A tryptophan in a loop is the standout feature of this site: a broad aromatic surface, with an arginine and a tyrosine on the helix before it and a second helix supplying a lysine, an alanine and a valine. The target is L-rhamnose mutarotase from bacteria, an enzyme that interconverts the two ring forms of the sugar L-rhamnose. The binder is a 74-residue miniprotein. Every structure and binding outcome here is a computed estimate, and none has been tested in the lab.

Target sequence: MNRRFGQIIRLKPEGADAYIRYHSAVWKDVLDTIKQCHITNYSIYHKDNILFAYFEYAGNDFEGDMDKMAADPETQKWWAVVKPLMEPIETRNANEFWADMEEIFHLD
Starting binder: NSSEALMKMLEMMMKFIKEMMKSGGPIEDAEAMLAAFQKIDVSNFSPEQKVLFYKIESFLDFYINEQKRKEKKQ

Predicted starting complex, target first:
């Protein structure tokens, strides 16, 4: 059974339009890396400069796959473009950029 | 035909920016291109044209941010 993740972050008002435009054309190498790290059903939703992301993880070593993603040079370049457009929420856990959300309901 | 001409122009610009990213062209050229892109009205672009246009924009944004961080004007 795939692990499910819900995450939340804010967009800076001056960065919101660019963030949305850029996510209509995510770089192919970034998409390939996401798939190679066993991330599936990845969606990002936007309302009122709040982003909600949902994804599933289908691999066997989540921490190892996240380390591979973070080490990928093209992903790092992509993050250098998009992270400045975002504003982490104040109640996030230590060392988080996106804040993990508690799953309070699930139906198969 | 004018739709085909626009698509070819965007493809040429993508090649240009990719080459600039490899060769380390002047930041001022990338800044001028990004400023020009931000003035273009894309409301009549096809979905395929918009995707290519925004991909070019994000590459330019990356290049400008990278060059500012490196401070290679010396």
């Amino acid at each position: 059974m795939n692990r499910r993740f819900g995450q939340i972050i804010r967009l800076k008002p001056e960065g919101a339009d660019a963030y949305i435009r850029y996510h209509s054309a995510v770089w192919k190498d970034v998409l390939d890396t996401i798939k190679q790290c066993h991330i599936t059903n990845y969606s990002i939703y936007h309302k009122d400069n709040i982003l909600f992301a949902y994804f599933e993880y289908a691999g066997n070593d989540f921490e190892g796959d996240m380390d591979k993603m973070a080490a990928d040079p093209e992903t790092q370049k992509w993050w250098a473009v998009v992270k400045p457009l975002m504003e982490p929420i104040e109640t996030r856990n230590a060392n988080e950029f996106w804040a993990d959300m508690e799953e309070i309901f699930h139906l198969d | 035909n004018s739709s085909e001409a626009l698509m070819k122009m965007l493809e040429m610009m993508m090649k240009f920016i990719k080459e600039m990213m490899k060769s380390g062209g002047p930041i001022e050229d990338a800044e001028a291109m990004l400023a020009a892109f931000q003035k273009i009205d894309v409301s009549n672009f096809s979905p395929e044209q918009k995707v290519l246009f925004y991909k070019i924009e994000s590459f330019l944004d990356f290049y400008i941010n990278e060059q500012k961080r490196k401070e290679k004007k010396q």

On the target, the tryptophan is Trp27, beside Ala25 and Val26 in the loop. Arg21 and Tyr22 precede it on one helix, and Lys77, Ala80 and Val81 lie on the other. The binder meets all of this with its third helix. At the start, binder Phe59 and Phe62 pack on Trp27, with Phe62 also reaching Lys77, Ala80 and Val81. Glu57 forms a salt bridge with Arg21, Ser58 hydrogen-bonds to Trp27, and Asp61 hydrogen-bonds to Tyr22. Tyr54 packs on Arg21, while Val51 and Lys55 cover Ala25. Each step below is compared with the incumbent, the best design so far.

The first step makes two substitutions on helix 3, V51T and F62Y. The pair ranks higher than the starting design and becomes the incumbent. Thr51 still packs on target Ala25, and Tyr62 keeps the whole patch Phe62 had: Trp27, Lys77, Ala80 and Val81. Both changes add a hydroxyl group without giving up a contact, but the contact lists are unchanged, so they don't explain the gain or say which substitution matters more.

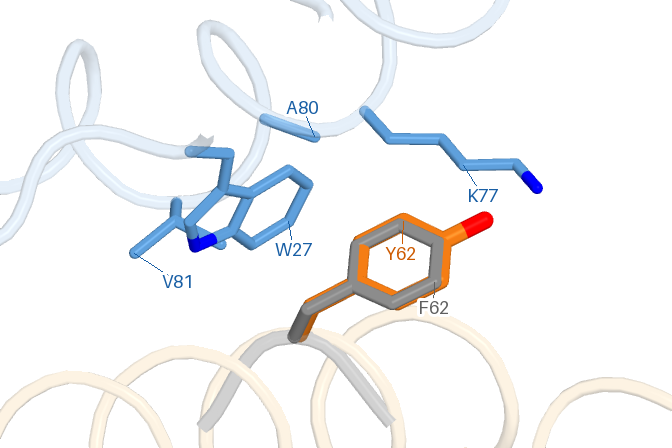
Close-up of F62Y beside target Trp27, Lys77, Ala80 and Val81, with the old side chain gray, the new one orange and the target's residues blue. Here and below, any dashes link polar atoms that lie close in one sampled model; only those that persist from model to model count as bonds in the text.

Next come K55L and F59L together, both on helix 3. This version ranks far lower, and the incumbent stays. Before the change, Lys55 packs on Ala25 and Phe59 on Trp27; afterwards the model can't place the binder with confidence, so there are no new contacts to read. Losing an aromatic ring opposite Trp27 probably hurts, though the paired K55L could share the blame.

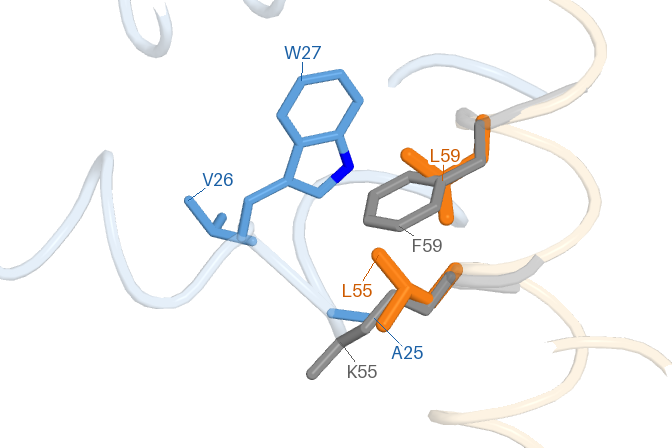
Close-up of K55L and F59L laid onto the earlier design's pose, near target Ala25, Val26 and Trp27.

K18E reverses a charge on helix 1, away from the interface. Predicted binding is essentially unchanged, and the incumbent is kept. Neither Lys18 nor Glu18 has a steady contact with the target, which likely accounts for the flat result. Lys55 does lose its packing on Ala25 in this model, with no visible cost.

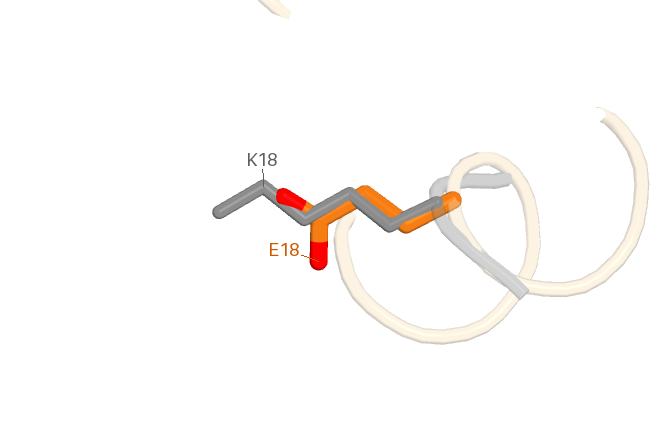
Close-up of K18E, where no target residue is close enough to be drawn.

The following step is D61I, on helix 3. Predicted binding is weaker, so Asp61 stays. In the incumbent, Asp61 hydrogen-bonds to target Tyr22 and packs against Tyr22 and Val81. Ile61 only grazes those two residues. Isoleucine's side chain can't form a hydrogen bond, and that loss is the likeliest reason for the drop.

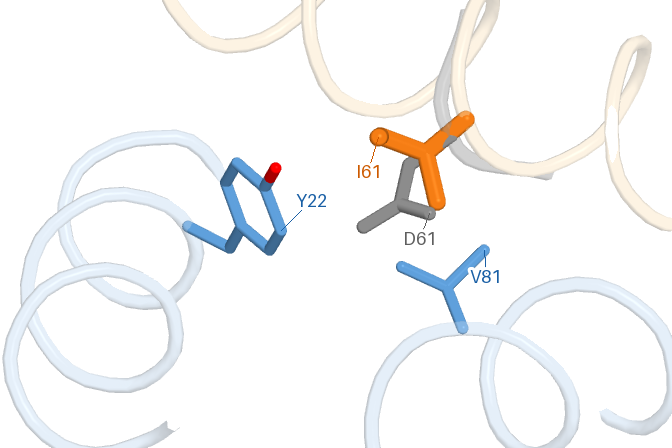
Close-up of D61I near target Tyr22 and Val81.

Y54Q and Y62T swap two helix 3 tyrosines for smaller polar residues. The result ranks far lower and is not carried forward. Tyr54 had packed on Arg21, and Tyr62 on Trp27, Lys77, Ala80 and Val81; the new version has no reliable placement on the target. Two aromatic rings go at once, which plausibly strips away a good deal of packing, but the step can't divide the damage between them.

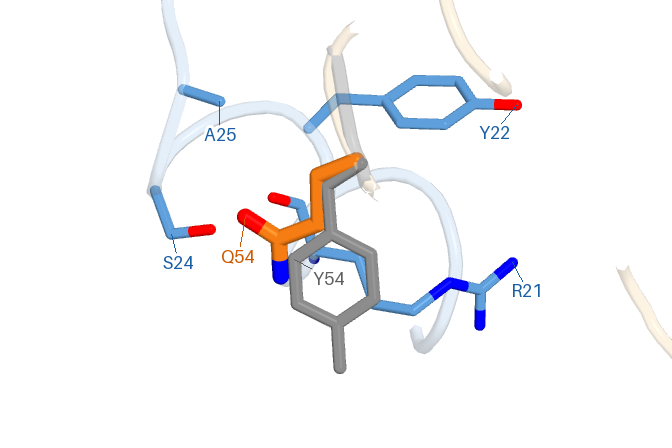
Close-up of Y54Q laid onto the earlier design's pose, near target Arg21, Tyr22, Ser24 and Ala25.

K72A trims a lysine near the end of helix 3. It ranks level with the incumbent, which remains in place. Neither side chain steadily touches the target, so a neutral outcome makes sense. Asp61 loses its packing on Val81 here, but its hydrogen bond to Tyr22 isn't among the losses.

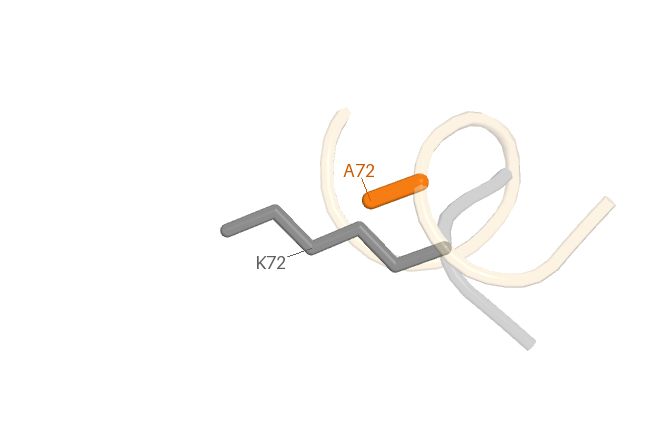
Close-up of K72A, where no target residue is close enough to be drawn.

T51S and F59H are tried together on helix 3. The combination ranks far higher and becomes the new incumbent, carrying Ser51 and His59 forward with Tyr62. Ser51 is smaller than Thr51 and makes only light contact with Ala25. His59 still packs on Trp27, as Phe59 did, and adds a hydrogen bond to it. An aromatic ring that also offers polar nitrogens seems to suit this tryptophan, so F59H is the more likely source of the gain, although the two substitutions are never separated.

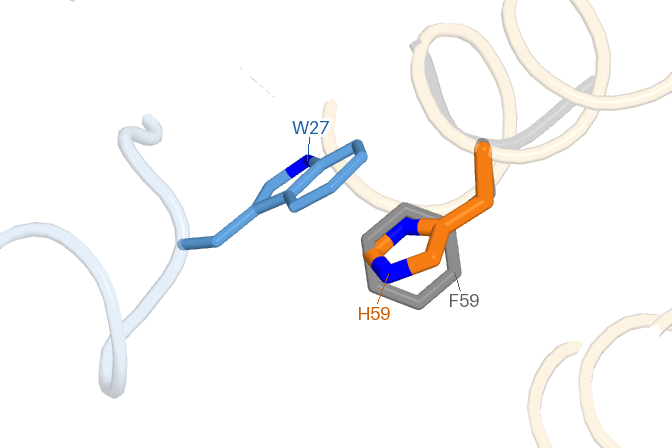
Close-up of F59H beside target Trp27.

S58K replaces a small helix 3 residue with a long, charged one. Predicted binding is far weaker, and Ser58 is retained. Ser58 packs on Tyr22 and Trp27 and hydrogen-bonds to Trp27, while the lysine version can't be confidently docked. The likely problem is size: lysine needs much more room than serine in a spot already in close contact with two aromatic residues.

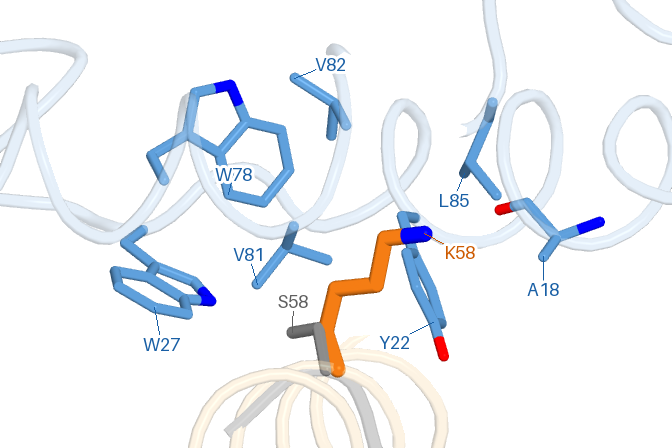
Close-up of S58K laid onto the earlier design's pose, near target Ala18, Tyr22, Trp27, Trp78, Val81, Val82 and Leu85.

E57R and R69I come next, both on helix 3. This design falls far below the incumbent and is dropped. Glu57 had a salt bridge to target Arg21 and packed on Arg21 and Tyr22; Arg57 keeps only the Tyr22 contact. Placing one positive charge near another is the probable fault. Tyr54 gains a hydrogen bond to Arg21, yet that doesn't rescue the ranking. Residue 69 has no steady target contact before or after, though its part in the result isn't isolated.

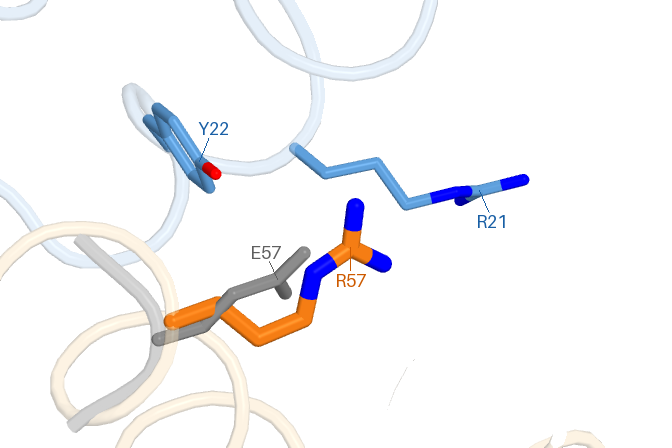
Close-up of E57R near target Arg21 and Tyr22.

In the next step, K55H is joined by E57Y. The pair ranks far lower, leaving the incumbent unchanged. His55 moves its packing from Ala25 to Trp27, and Tyr57 holds on to Tyr22 but loses Arg21 along with the salt bridge. Tyrosine carries no negative charge to pair with the arginine, a plausible cause of the decline, but K55H may contribute as well.

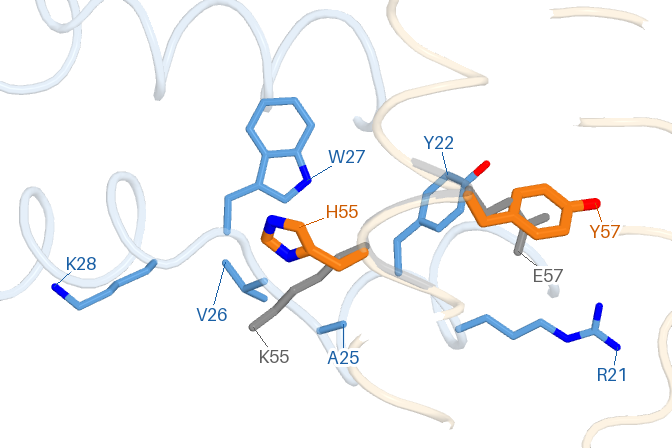
Close-up of K55H and E57Y near target Arg21, Tyr22, Ala25, Val26, Trp27 and Lys28.

K55H returns, this time with R69M. Again the predicted binding is far weaker, and neither substitution is kept. His55 packs on Trp27 instead of Ala25, and His59 loses its hydrogen bond to Trp27. A second histidine at the tryptophan may interfere with the first. Met69, like Arg69, makes no steady target contact, but R69M can't be fully cleared because it is part of the pair.

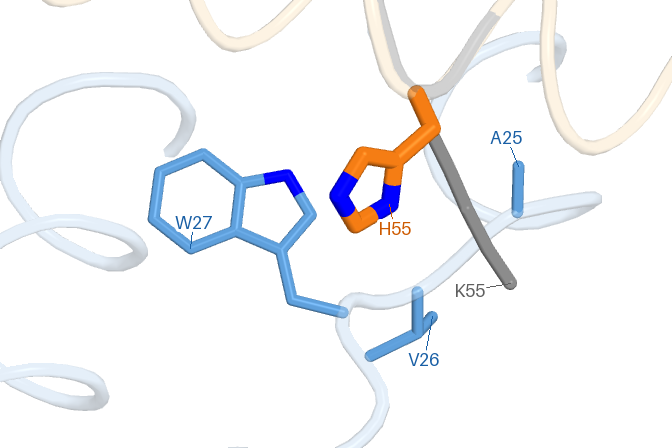
Close-up of K55H near target Ala25, Val26 and Trp27.

Y54Q and D61Y are combined on helix 3. The design ranks far below the incumbent, so Tyr54 and Asp61 stay. Tyr54's packing on Arg21 and Asp61's hydrogen bond to Tyr22 are both at stake, and the model finds no trustworthy placement for the replacements. Glutamine lacks an aromatic ring and tyrosine lacks aspartate's charge; either could matter.

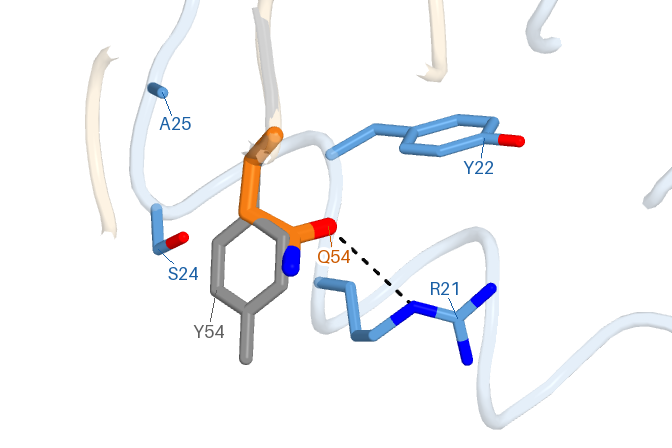
Close-up of Y54Q near target Arg21, Tyr22, Ser24 and Ala25.

The same two positions change again, now to Y54E and D61K. Predicted binding drops by a large margin, and the incumbent holds. Glu54 could in principle attract Arg21, but the interface is not confidently modelled, so no such contact can be claimed. At position 61, a negative charge becomes a positive one, which may be poorly suited to the place where Asp61 meets Tyr22.

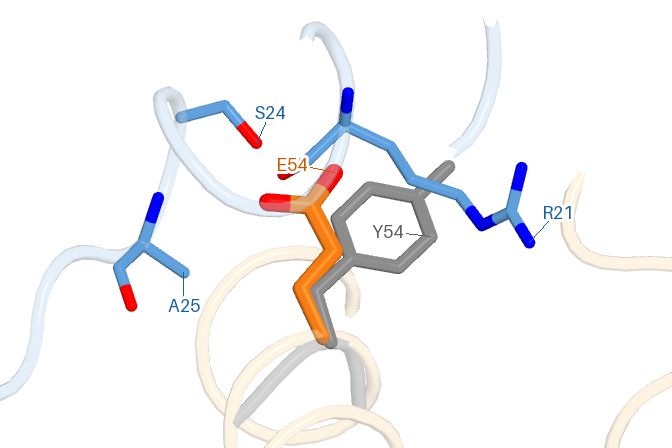
Close-up of Y54E laid onto the earlier design's pose, near target Arg21, Ser24 and Ala25.

Y54E is then paired with Y62L. This too ranks far lower, and both tyrosines remain. In the incumbent, Tyr62 packs on Lys77, Ala80 and Val81, and Tyr54 on Arg21. Leucine is greasy enough for the alanine and valine, but it has no ring or hydroxyl. With no dependable pose and two changes at once, the cause can't be pinned to either position.

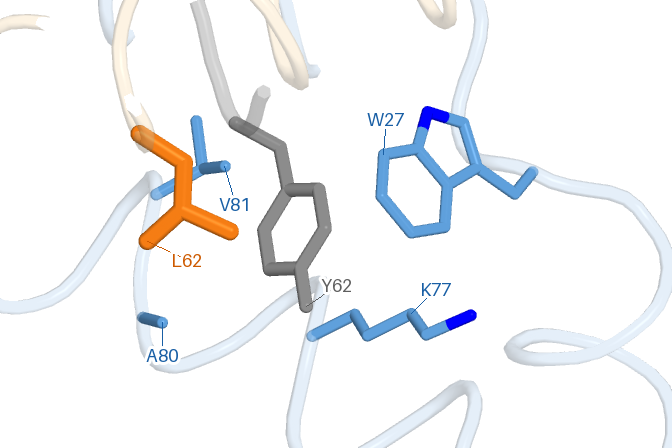
Close-up of Y62L near target Trp27, Lys77, Ala80 and Val81.

E57I and D61E alter the two acidic residues on helix 3. The outcome is far worse than the incumbent, which is unchanged. Ile57 can't form the salt bridge Glu57 makes with Arg21, a likely reason for the fall. Glu61 keeps the charge of Asp61 but is longer, and whether that does harm is unclear because the binder isn't confidently placed.

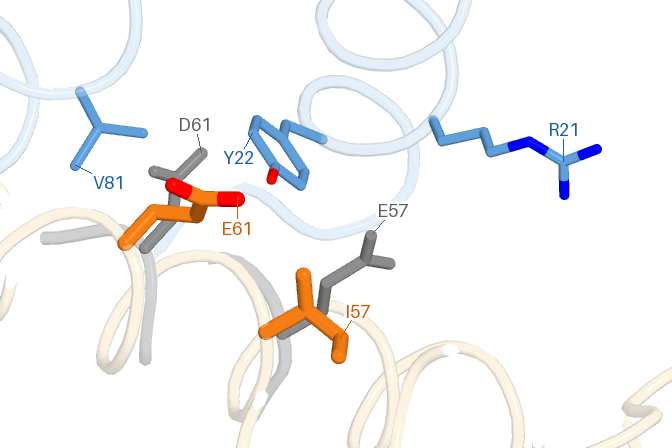
Close-up of E57I and D61E near target Arg21, Tyr22 and Val81.

K55N is tested alone. It ranks about the same as the incumbent, so Lys55 is kept. Lys55 packs on Ala25, whereas Asn55 lightly brushes Ala25, Val26 and Trp27. A shorter, uncharged polar side chain seems tolerable here, perhaps because the wider but looser contact offsets the lost packing.

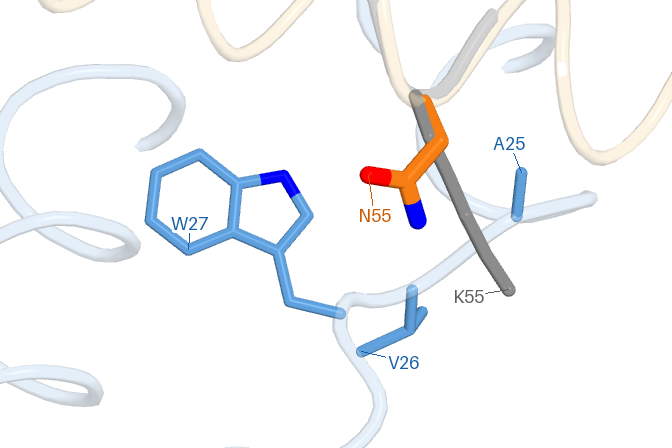
Close-up of K55N near target Ala25, Val26 and Trp27.

N65I, also alone, puts a greasy residue one helical turn past Tyr62's neighbor Asp61. This design ranks higher and takes over as the incumbent. Asn65 has no steady target contact, while Ile65 lightly touches Ala80 and Val81. Those target side chains are nonpolar, so a nonpolar partner probably suits them better than asparagine, even through a modest contact.

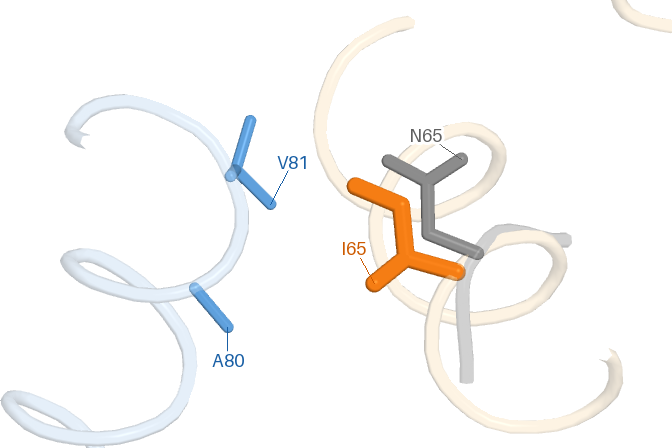
Close-up of N65I near target Ala80 and Val81.

That design is the overall best, and it ranks far above the starting one. It carries four differences from the start: V51S, F59H, F62Y and N65I.

Final binder: NSSEALMKMLEMMMKFIKEMMKSGGPIEDAEAMLAAFQKIDVSNFSPEQKSLFYKIESHLDYYIIEQKRKEKKQ

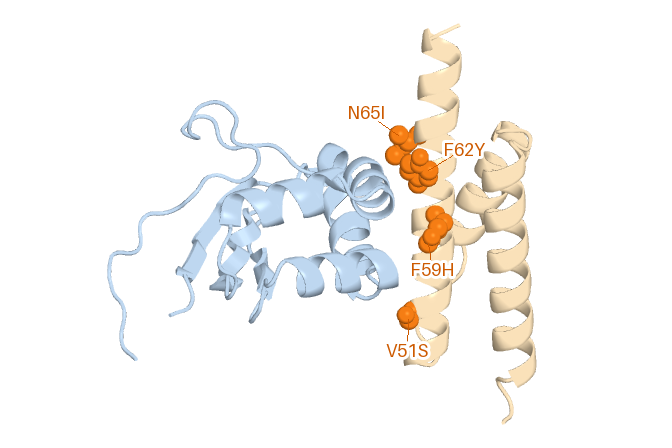
The whole final complex, with the target pale blue, the binder pale orange, and the side chains that differ from the start shown as orange spheres.

What this target wants, as far as the predictions go, is one helix with an aromatic, polar and acidic face. At position 59, they favor an aromatic residue against Trp27, with histidine looking better than phenylalanine. The final model keeps His59's packing but no longer lists its hydrogen bond, so that bond is best treated as a possible bonus. Position 58 favors a small residue that can hydrogen-bond to Trp27, and lysine is one to avoid.

Glu57 is the natural partner for Arg21. Arginine, tyrosine and isoleucine all accompany large losses there, each alongside another change. Asp61 looks valuable for its hydrogen bond to Tyr22: isoleucine alone ranks lower, and tyrosine, lysine and glutamate fail in pairs.

Tyrosine is the safest choice at 54, against Arg21, and at 62, against Lys77, Ala80 and Val81, though the evidence against its replacements comes only from paired changes. Position 65 favors a nonpolar side chain toward Ala80 and Val81. Position 55 is more forgiving, accepting lysine or asparagine, but histidine appears in two poor pairs. Position 51 tolerates small residues, while positions 18 and 72, away from the contacts, have little effect on the ranking.